# Side-chain replacements in an antibody Fv against a HicA toxin

A phenylalanine on a helix of the target lay where the heavy and light chains of the starting antibody met. The target was a bacterial HicA family toxin from a type II toxin-antitoxin system, and the binder was an Fv. All structures and binding outcomes described here came from computation, not from measurement.

Target sequence: MRSYSSREVIKILKADGWYEVHCVGDHHQFKHPTKKGRVTVPHPVKDVTQFVLKHISEQSGIVFT

Starting Fv: VH: QVQLQQSGPELVRPGVSVKISCKGSGYNFKNSGMHWVKQSHAESLEWIGVIYPIDRDANYNQKFKDKATMTVDISSSTAYLELARLTSEDSAIYYCARLSSGTGGGDYWGQGTLVTVSS VL: DIVMTQTPKFLLVSAGDKVTITCKASQSILDELTWYQQKPGQSPKLLIYYASERAAGVPDRFTGSGYGTDFTFTISTVQAEDLAVYFCQQYMSGRITFGGGTKVEIK

Here is the predicted structure of the unmutated complex.
Amino acid sequence: MRSYSSREVIKILKADGWYEVHCVGDHHQFKHPTKKGRVTVPHPVKDVTQFVLKHISEQSGIVFT
Amino acid sequence: QVQLQQSGPELVRPGVSVKISCKGSGYNFKNSGMHWVKQSHAESLEWIGVIYPIDRDANYNQKFKDKATMTVDISSSTAYLELARLTSEDSAIYYCARLSSGTGGGDYWGQGTLVTVSS
Amino acid sequence: DIVMTQTPKFLLVSAGDKVTITCKASQSILDELTWYQQKPGQSPKLLIYYASERAAGVPDRFTGSGYGTDFTFTISTVQAEDLAVYFCQQYMSGRITFGGGTKVEIK
Repeated sequence: MRSYSSREVIKILKADGWYEVHCVGDHHQFKHPTKKGRVTVPHPVKDVTQFVLKHISEQSGIVFT
Repeated sequence: QVQLQQSGPELVRPGVSVKISCKGSGYNFKNSGMHWVKQSHAESLEWIGVIYPIDRDANYNQKFKDKATMTVDISSSTAYLELARLTSEDSAIYYCARLSSGTGGGDYWGQGTLVTVSS
Repeated sequence: DIVMTQTPKFLLVSAGDKVTITCKASQSILDELTWYQQKPGQSPKLLIYYASERAAGVPDRFTGSGYGTDFTFTISTVQAEDLAVYFCQQYMSGRITFGGGTKVEIK
């Protein structure tokens, strides 16, 4: 499983329709017009850890490979 | 419909190991983390950890790192919790759970497995 | 890990009373906090996620609020079926800790 930067993760989220609604410190929260919940991304981060990436994957429904 | 079915109760002596199973159905087992939670009494829930079936990566609460081993068998959609060198302090109800935190409230819990360690 | 301090530990109330339970996080968890209800003999049931959003089918008398470190859960008019232990849970970054629980009994 390759590593992703937070910039790459945010780009993928935006392509799926997620938009930023809040930012506190380095934590950026996103909402989706038709999906429930929020996605939280630490940014900027050069390499998002595999554990955090799996958490983002569960929040967003996006598969990162 | 999502279901998590756990193995039955265990009555064991101190010093042995036990392995609990949790079979998931009604969802894509490979793509969701499986959490394990210990309940020692009505007012004590402790997170043991989460295992991700897609790559079998497990992340443990440090308290349980030397006690618990989480594994999965993707072909049978089953997660396992192994508890080693049991003592009376390991007597508890153990839950598996698919916790969909942040996805709109799709949490699913197994029925719990009672482990009793007798002297 | 993030410590969740939940108070009070026990409430004995009458039907129709307002119940208030608080959780304090040892560091900011934004709004990534869940409230569970556990009735005797049952698995935990999700009531509130993202601190304030009710899960499907959860009655309006259950509300949550808070952001950062201080969180509040309220039952506006408690009913007999609300007898349970209530837990907060943080899930920030995918690691989980629970509050110590609040047992609510109805007299």

Numbering is sequential along each chain. Binder residues carry the prefix VH or VL, and unprefixed residues belong to the target.

That phenylalanine, F51, was contacted by VH V50, VH Y52, VH N59 and VL R95. The heavy chain also engaged K54, E58 and Q59 along the helix, while the light chain reached the strand residues H22, V24, Q29 and T40 and the loop residue R38. Each trial was built on and compared with the reference, the best design up to that point.

## Trial 1: VH Y52W

VH Y52, in CDR-H2, rested against F51, K54 and E58. With tryptophan in its place, the Fv was predicted to bind worse. No reliable pose emerged, so the cause is uncertain, although the larger ring system may have fitted poorly against the helix.

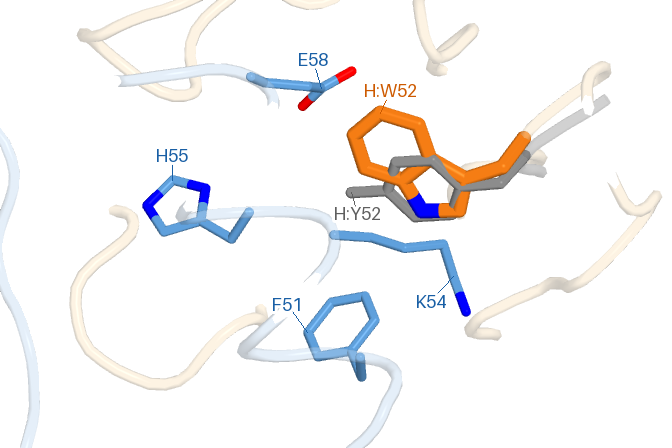
VH Y52W laid onto the earlier pose near F51, K54, H55 and E58, with the old side chain gray, the new one orange and target residues blue. Throughout, dashed lines are the polar contacts of just the one model drawn; the description keeps to bonds found in a majority of the models.

## Trial 2: VH D57Y and VH T103E

VH D57 in CDR-H2 lay against K54 and formed a salt bridge with it, while VH T103 in CDR-H3 touched Q59. Replacing them with tyrosine and glutamate reduced predicted binding. The variant could not be placed with confidence. Losing the salt bridge or bringing a negative charge near E58 could have been responsible, but the two replacements could not be separated.

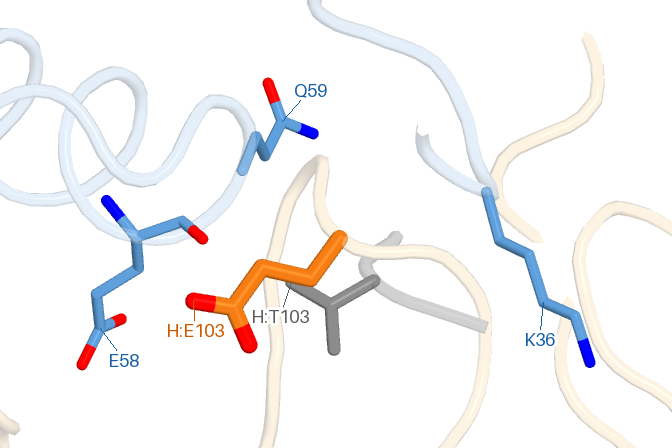
VH T103E laid onto the earlier pose, with K36, E58 and Q59.

## Trial 3: VL G94L

VL G94, in CDR-L3, only grazed F51 and H55. The modelled interaction got weaker when it became leucine, and the complex had no dependable pose. Glycine needs little room and permits backbone angles that other residues disfavor, and either property may have mattered here.

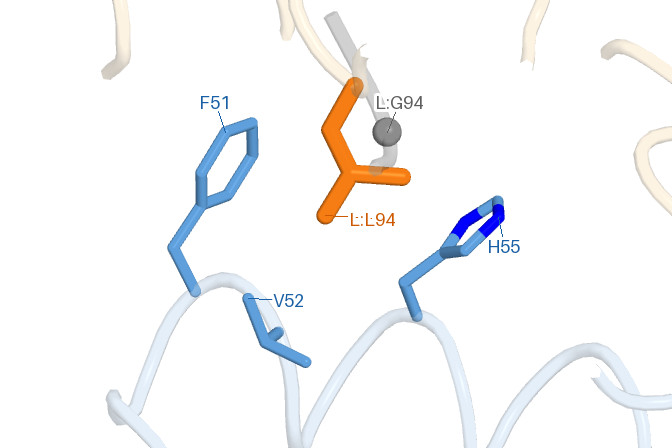
VL G94L beside F51, V52 and H55.

## Trial 4: VH T103L

VH T103, which leaned on Q59, was replaced by leucine, this time alone. Predicted binding was essentially unchanged. The leucine reached E58 as well as Q59, and VL D31 gained packing against R38. A hydrophobic side chain probably had little to gain among these polar neighbours. The threonine was kept.

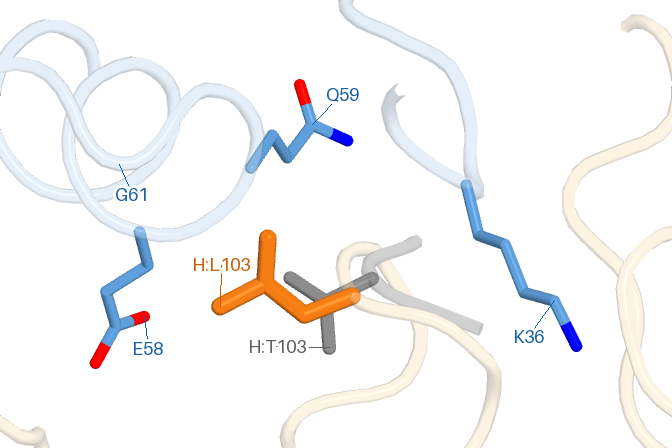
VH T103L with K36, E58, Q59 and G61.

## Trial 5: VH S101R and VL Y91D

VH S101 in CDR-H3 made marginal contact with Q59, as did VL Y91 in CDR-L3 with H55. With arginine and aspartate at these positions, the Fv was predicted to bind better and became the reference.

VH R101 found no lasting partner on the target, whereas VL D91 formed a backbone hydrogen bond to H55. That bond may have helped, but neither replacement was tested alone, so neither could be given the credit.

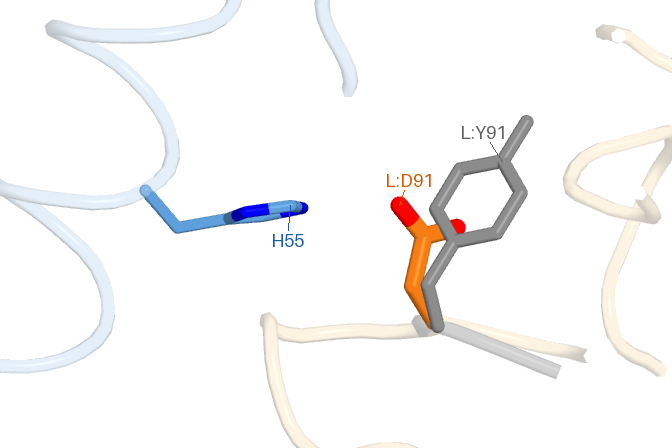
VL Y91D next to H55.

## Trial 6: VL S93L

VL S93, in CDR-L3, had only brushed F51, V52 and H55 in the starting model. Leucine here made the modelled interaction much stronger, and the replacement was carried forward.

VL L93 settled against H27, T40, P42 and V52, between the target's strands and its helix. Proline, valine, the threonine methyl group and the histidine ring together offer a largely nonpolar surface. Leucine presumably buried what the short, polar serine had left uncovered.

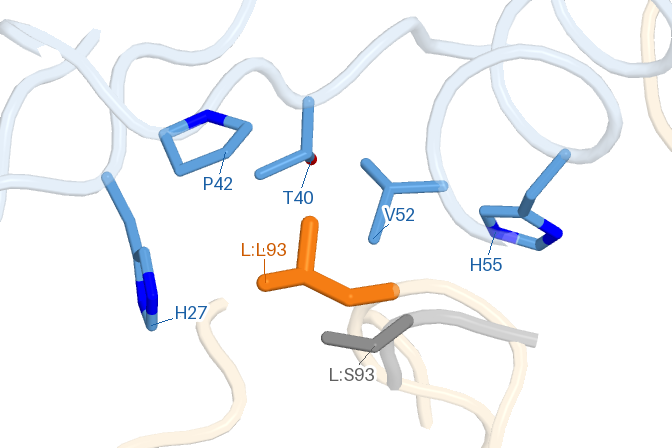
VL S93L among H27, T40, P42, V52 and H55.

## Trial 7: VL L93I

The leucine that contacted H27, T40, P42 and V52 was exchanged for its isomer, isoleucine. This variant was predicted to bind far more weakly.

VL I93 retained H27, T40 and V52 but missed P42. In addition, VL L30 lost its contact with T40, and VL E32 its hydrogen bond to Q59. Isoleucine branches closer to the backbone, which may have shortened its reach and disturbed nearby residues. Shape appeared to matter as well as hydrophobicity.

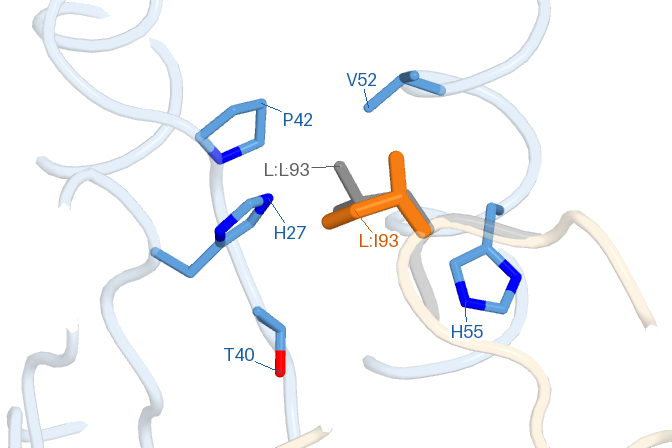
VL L93I among H27, T40, P42, V52 and H55.

## Trial 8: VH Y52K

In the reference, VH Y52 lay against F51 and K54. Predicted binding was greatly reduced on replacing it with lysine, and no trustworthy pose was obtained. Lysine lacks a flat ring and might have been repelled by K54. Together with the tryptophan result, this suggested a preference for a ring of tyrosine's size.

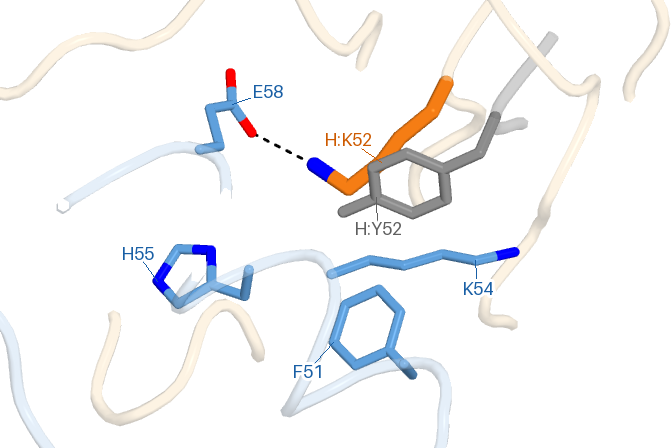
VH Y52K near F51, K54, H55 and E58.

## Trial 9: VL G94W

VL G94 by now formed a backbone hydrogen bond to H55. With tryptophan there, the design was predicted to bind much worse.

VL W94 spread across H27, T40, P42, F51, V52 and H55, without the backbone bond. VH D55 and VH D57 gained packing on K54, and VL L30 on H22. However, VL L93 and VL L30 both lost T40, and VL E32 lost its bond to Q59. The tryptophan seemed to compete for the surface that VL L93 already covered. As in trial 3, bulk at this position was unfavorable.

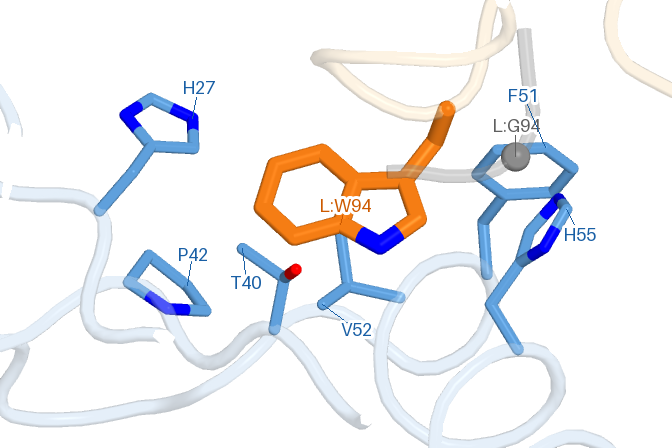
VL G94W with H27, T40, P42, F51, V52 and H55.

## Trial 10: VH S32G and VH D55N

VH S32 in CDR-H1 scarcely touched E58, while VH D55 in CDR-H2 formed a salt bridge with K54. Their replacement by glycine and asparagine weakened the modelled interaction.

VH G32 remained at the margin of E58, and the neutral VH N55 only skimmed K54. VH Y52 gained a hydrogen bond to E58, and VH T103 lost contact with K35. Giving up the salt bridge with nothing substantial in return was a plausible cause, although the glycine may have contributed.

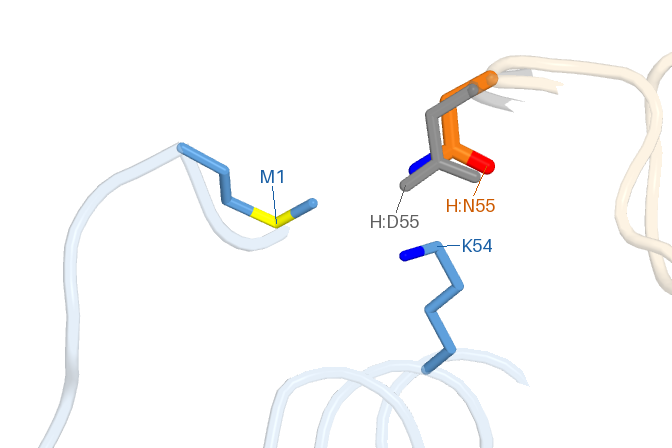
VH D55N with M1 and K54.

## Trial 11: VH G33V and VL G94K

Both glycines bonded to the helix through the backbone, VH G33 in CDR-H1 to E58 and VL G94 to H55. The variant carrying valine and lysine was predicted to bind far worse, and its placement was unresolved. Either side chain could have obstructed a close backbone approach. Since other replacements of VL G94 had already been unfavorable, this said little about VH G33 itself.

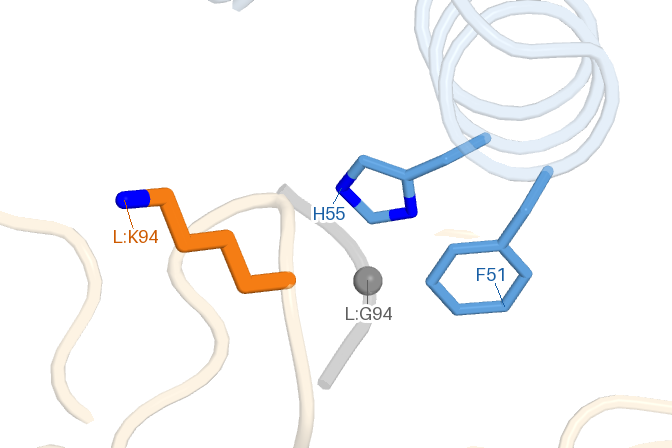
VL G94K laid onto the earlier pose, beside F51 and H55.

## Trial 12: VH T103W and VL E53Y

VH T103 now touched K35, and VL E53 in CDR-L2 made a salt bridge with R38. With tryptophan and tyrosine in their places, predicted binding was reduced.

VH W103 contacted K35, S60 and G61 and made a backbone-to-backbone hydrogen bond with Q59. VL Y53 lay against R38 and hydrogen-bonded to it. The lost charge pair may have outweighed these additions, or the tryptophan may have strained its loop, but the contacts did not settle the question.

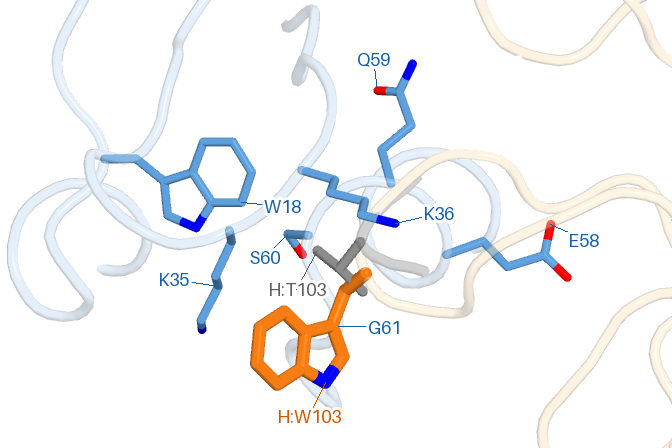
VH T103W with K35, K36, Q59, S60 and G61 among the surrounding target residues.

## Trial 13: VH S32T and VL D31S

VH S32 was at the fringe of E58. VL D31, in CDR-L1, hydrogen-bonded to Q29 and engaged R38 through packing and a salt bridge. Threonine and serine at these positions left predicted binding about the same, and the reference stood.

VH T32 stayed peripheral, while VL S31 kept the bond to Q29 but let go of R38. This salt bridge therefore appeared dispensable, perhaps because VL E53 also paired with R38.

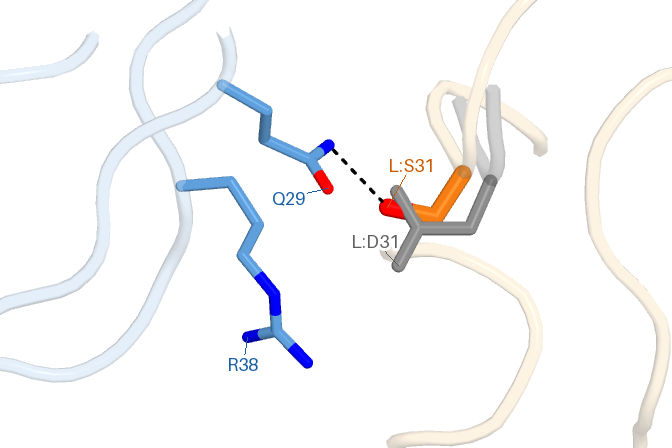
VL D31S with Q29 and R38.

## Trial 14: VH D55Y

VH D55, whose contact was its salt bridge with K54, was replaced by tyrosine. The Fv was predicted to bind much more tightly and became the reference.

VH Y55 lay against M1, K54, S57 and V63, and hydrogen-bonded to S57 and to the backbone of F64. The heavy chain also readjusted. VH W47 met F51 as VH V50 and VH Y52 left it, VH Y52 gained packing on E58 and VH D57 on K54, and VH T103 left K35. Unlike asparagine, tyrosine probably repaid the lost salt bridge by covering nonpolar surface with its ring while reaching polar partners with its hydroxyl.

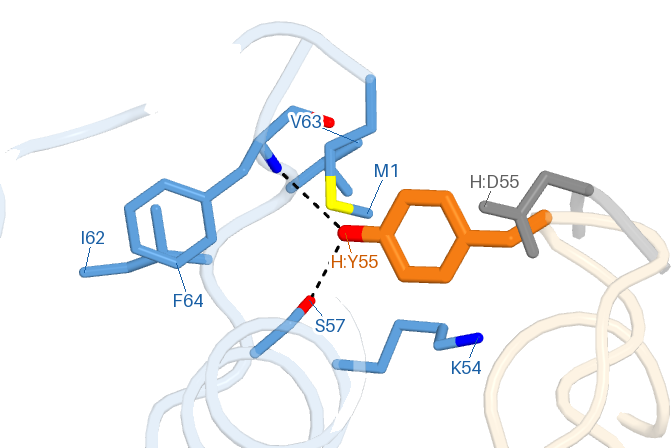
VH D55Y, with the old binder laid onto the new pose, among M1, K54, S57, I62, V63 and F64.

## Trial 15: VH Y55S

The tyrosine spanning M1, K54, S57, V63 and F64 was shortened to serine. The modelled interaction got far weaker.

VH S55 made only a hydrogen bond to K54. VH V50 and VH Y52 returned to F51, while the new contacts of VH W47, VH Y52 and VH D57 disappeared. A hydroxyl alone was apparently insufficient without the ring's length and surface.

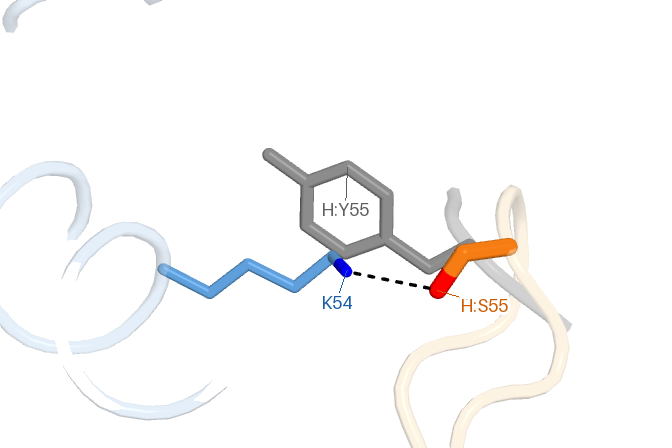
VH Y55S, with the old binder laid onto the new pose, beside K54.

## The resulting design

The best design overall was that of trial 14, carrying VH D55Y, VH S101R, VL Y91D and VL S93L. It had a confidently modelled interface and was predicted to bind far better than the starting Fv.

Final Fv: VH: QVQLQQSGPELVRPGVSVKISCKGSGYNFKNSGMHWVKQSHAESLEWIGVIYPIYRDANYNQKFKDKATMTVDISSSTAYLELARLTSEDSAIYYCARLSRGTGGGDYWGQGTLVTVSS VL: DIVMTQTPKFLLVSAGDKVTITCKASQSILDELTWYQQKPGQSPKLLIYYASERAAGVPDRFTGSGYGTDFTFTISTVQAEDLAVYFCQQDMLGRITFGGGTKVEIK

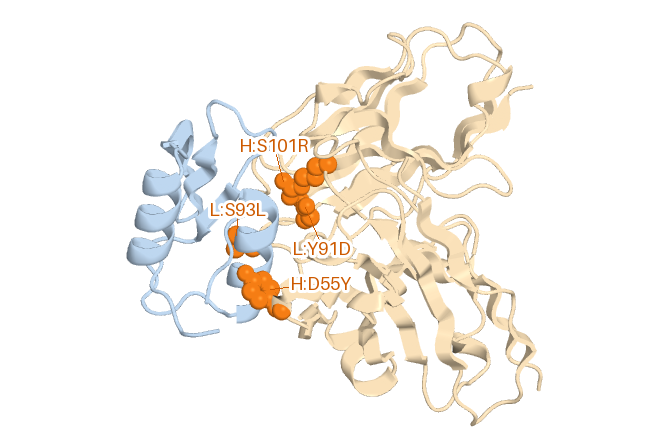
The whole final complex, with the target pale blue, the binder pale orange and the side chains that differ from the start as orange spheres.

## What the target wants from a binder

The predictions favored two well-fitted side chains. One was leucine at VL 93, against H27, T40, P42 and V52. The other was tyrosine at VH 55, covering M1, K54, S57 and V63 and bonding to S57 and the F64 backbone. Isoleucine at the first position and small polar residues at the second were poorer choices.

They also favored keeping tyrosine at VH 52 and glycine at VL 94, close to H55. In the final model, VH W47, VH N59 and VL R95 surrounded F51, VH G33 bonded to E58, VL E32 bonded to T40, and VL Y50 lay against R38. Retaining the acidic VH D57 opposite K54 and VL E53 opposite R38 seemed prudent, though each was only replaced as part of a pair.

The computed results argued against bulk at VL 94, against tryptophan or lysine at VH 52, and against expecting gains from a larger residue at VH 103. Extra contacts alone did not ensure better predicted binding, and the largest gains came where a side chain appeared to match an unoccupied surface in both shape and chemistry.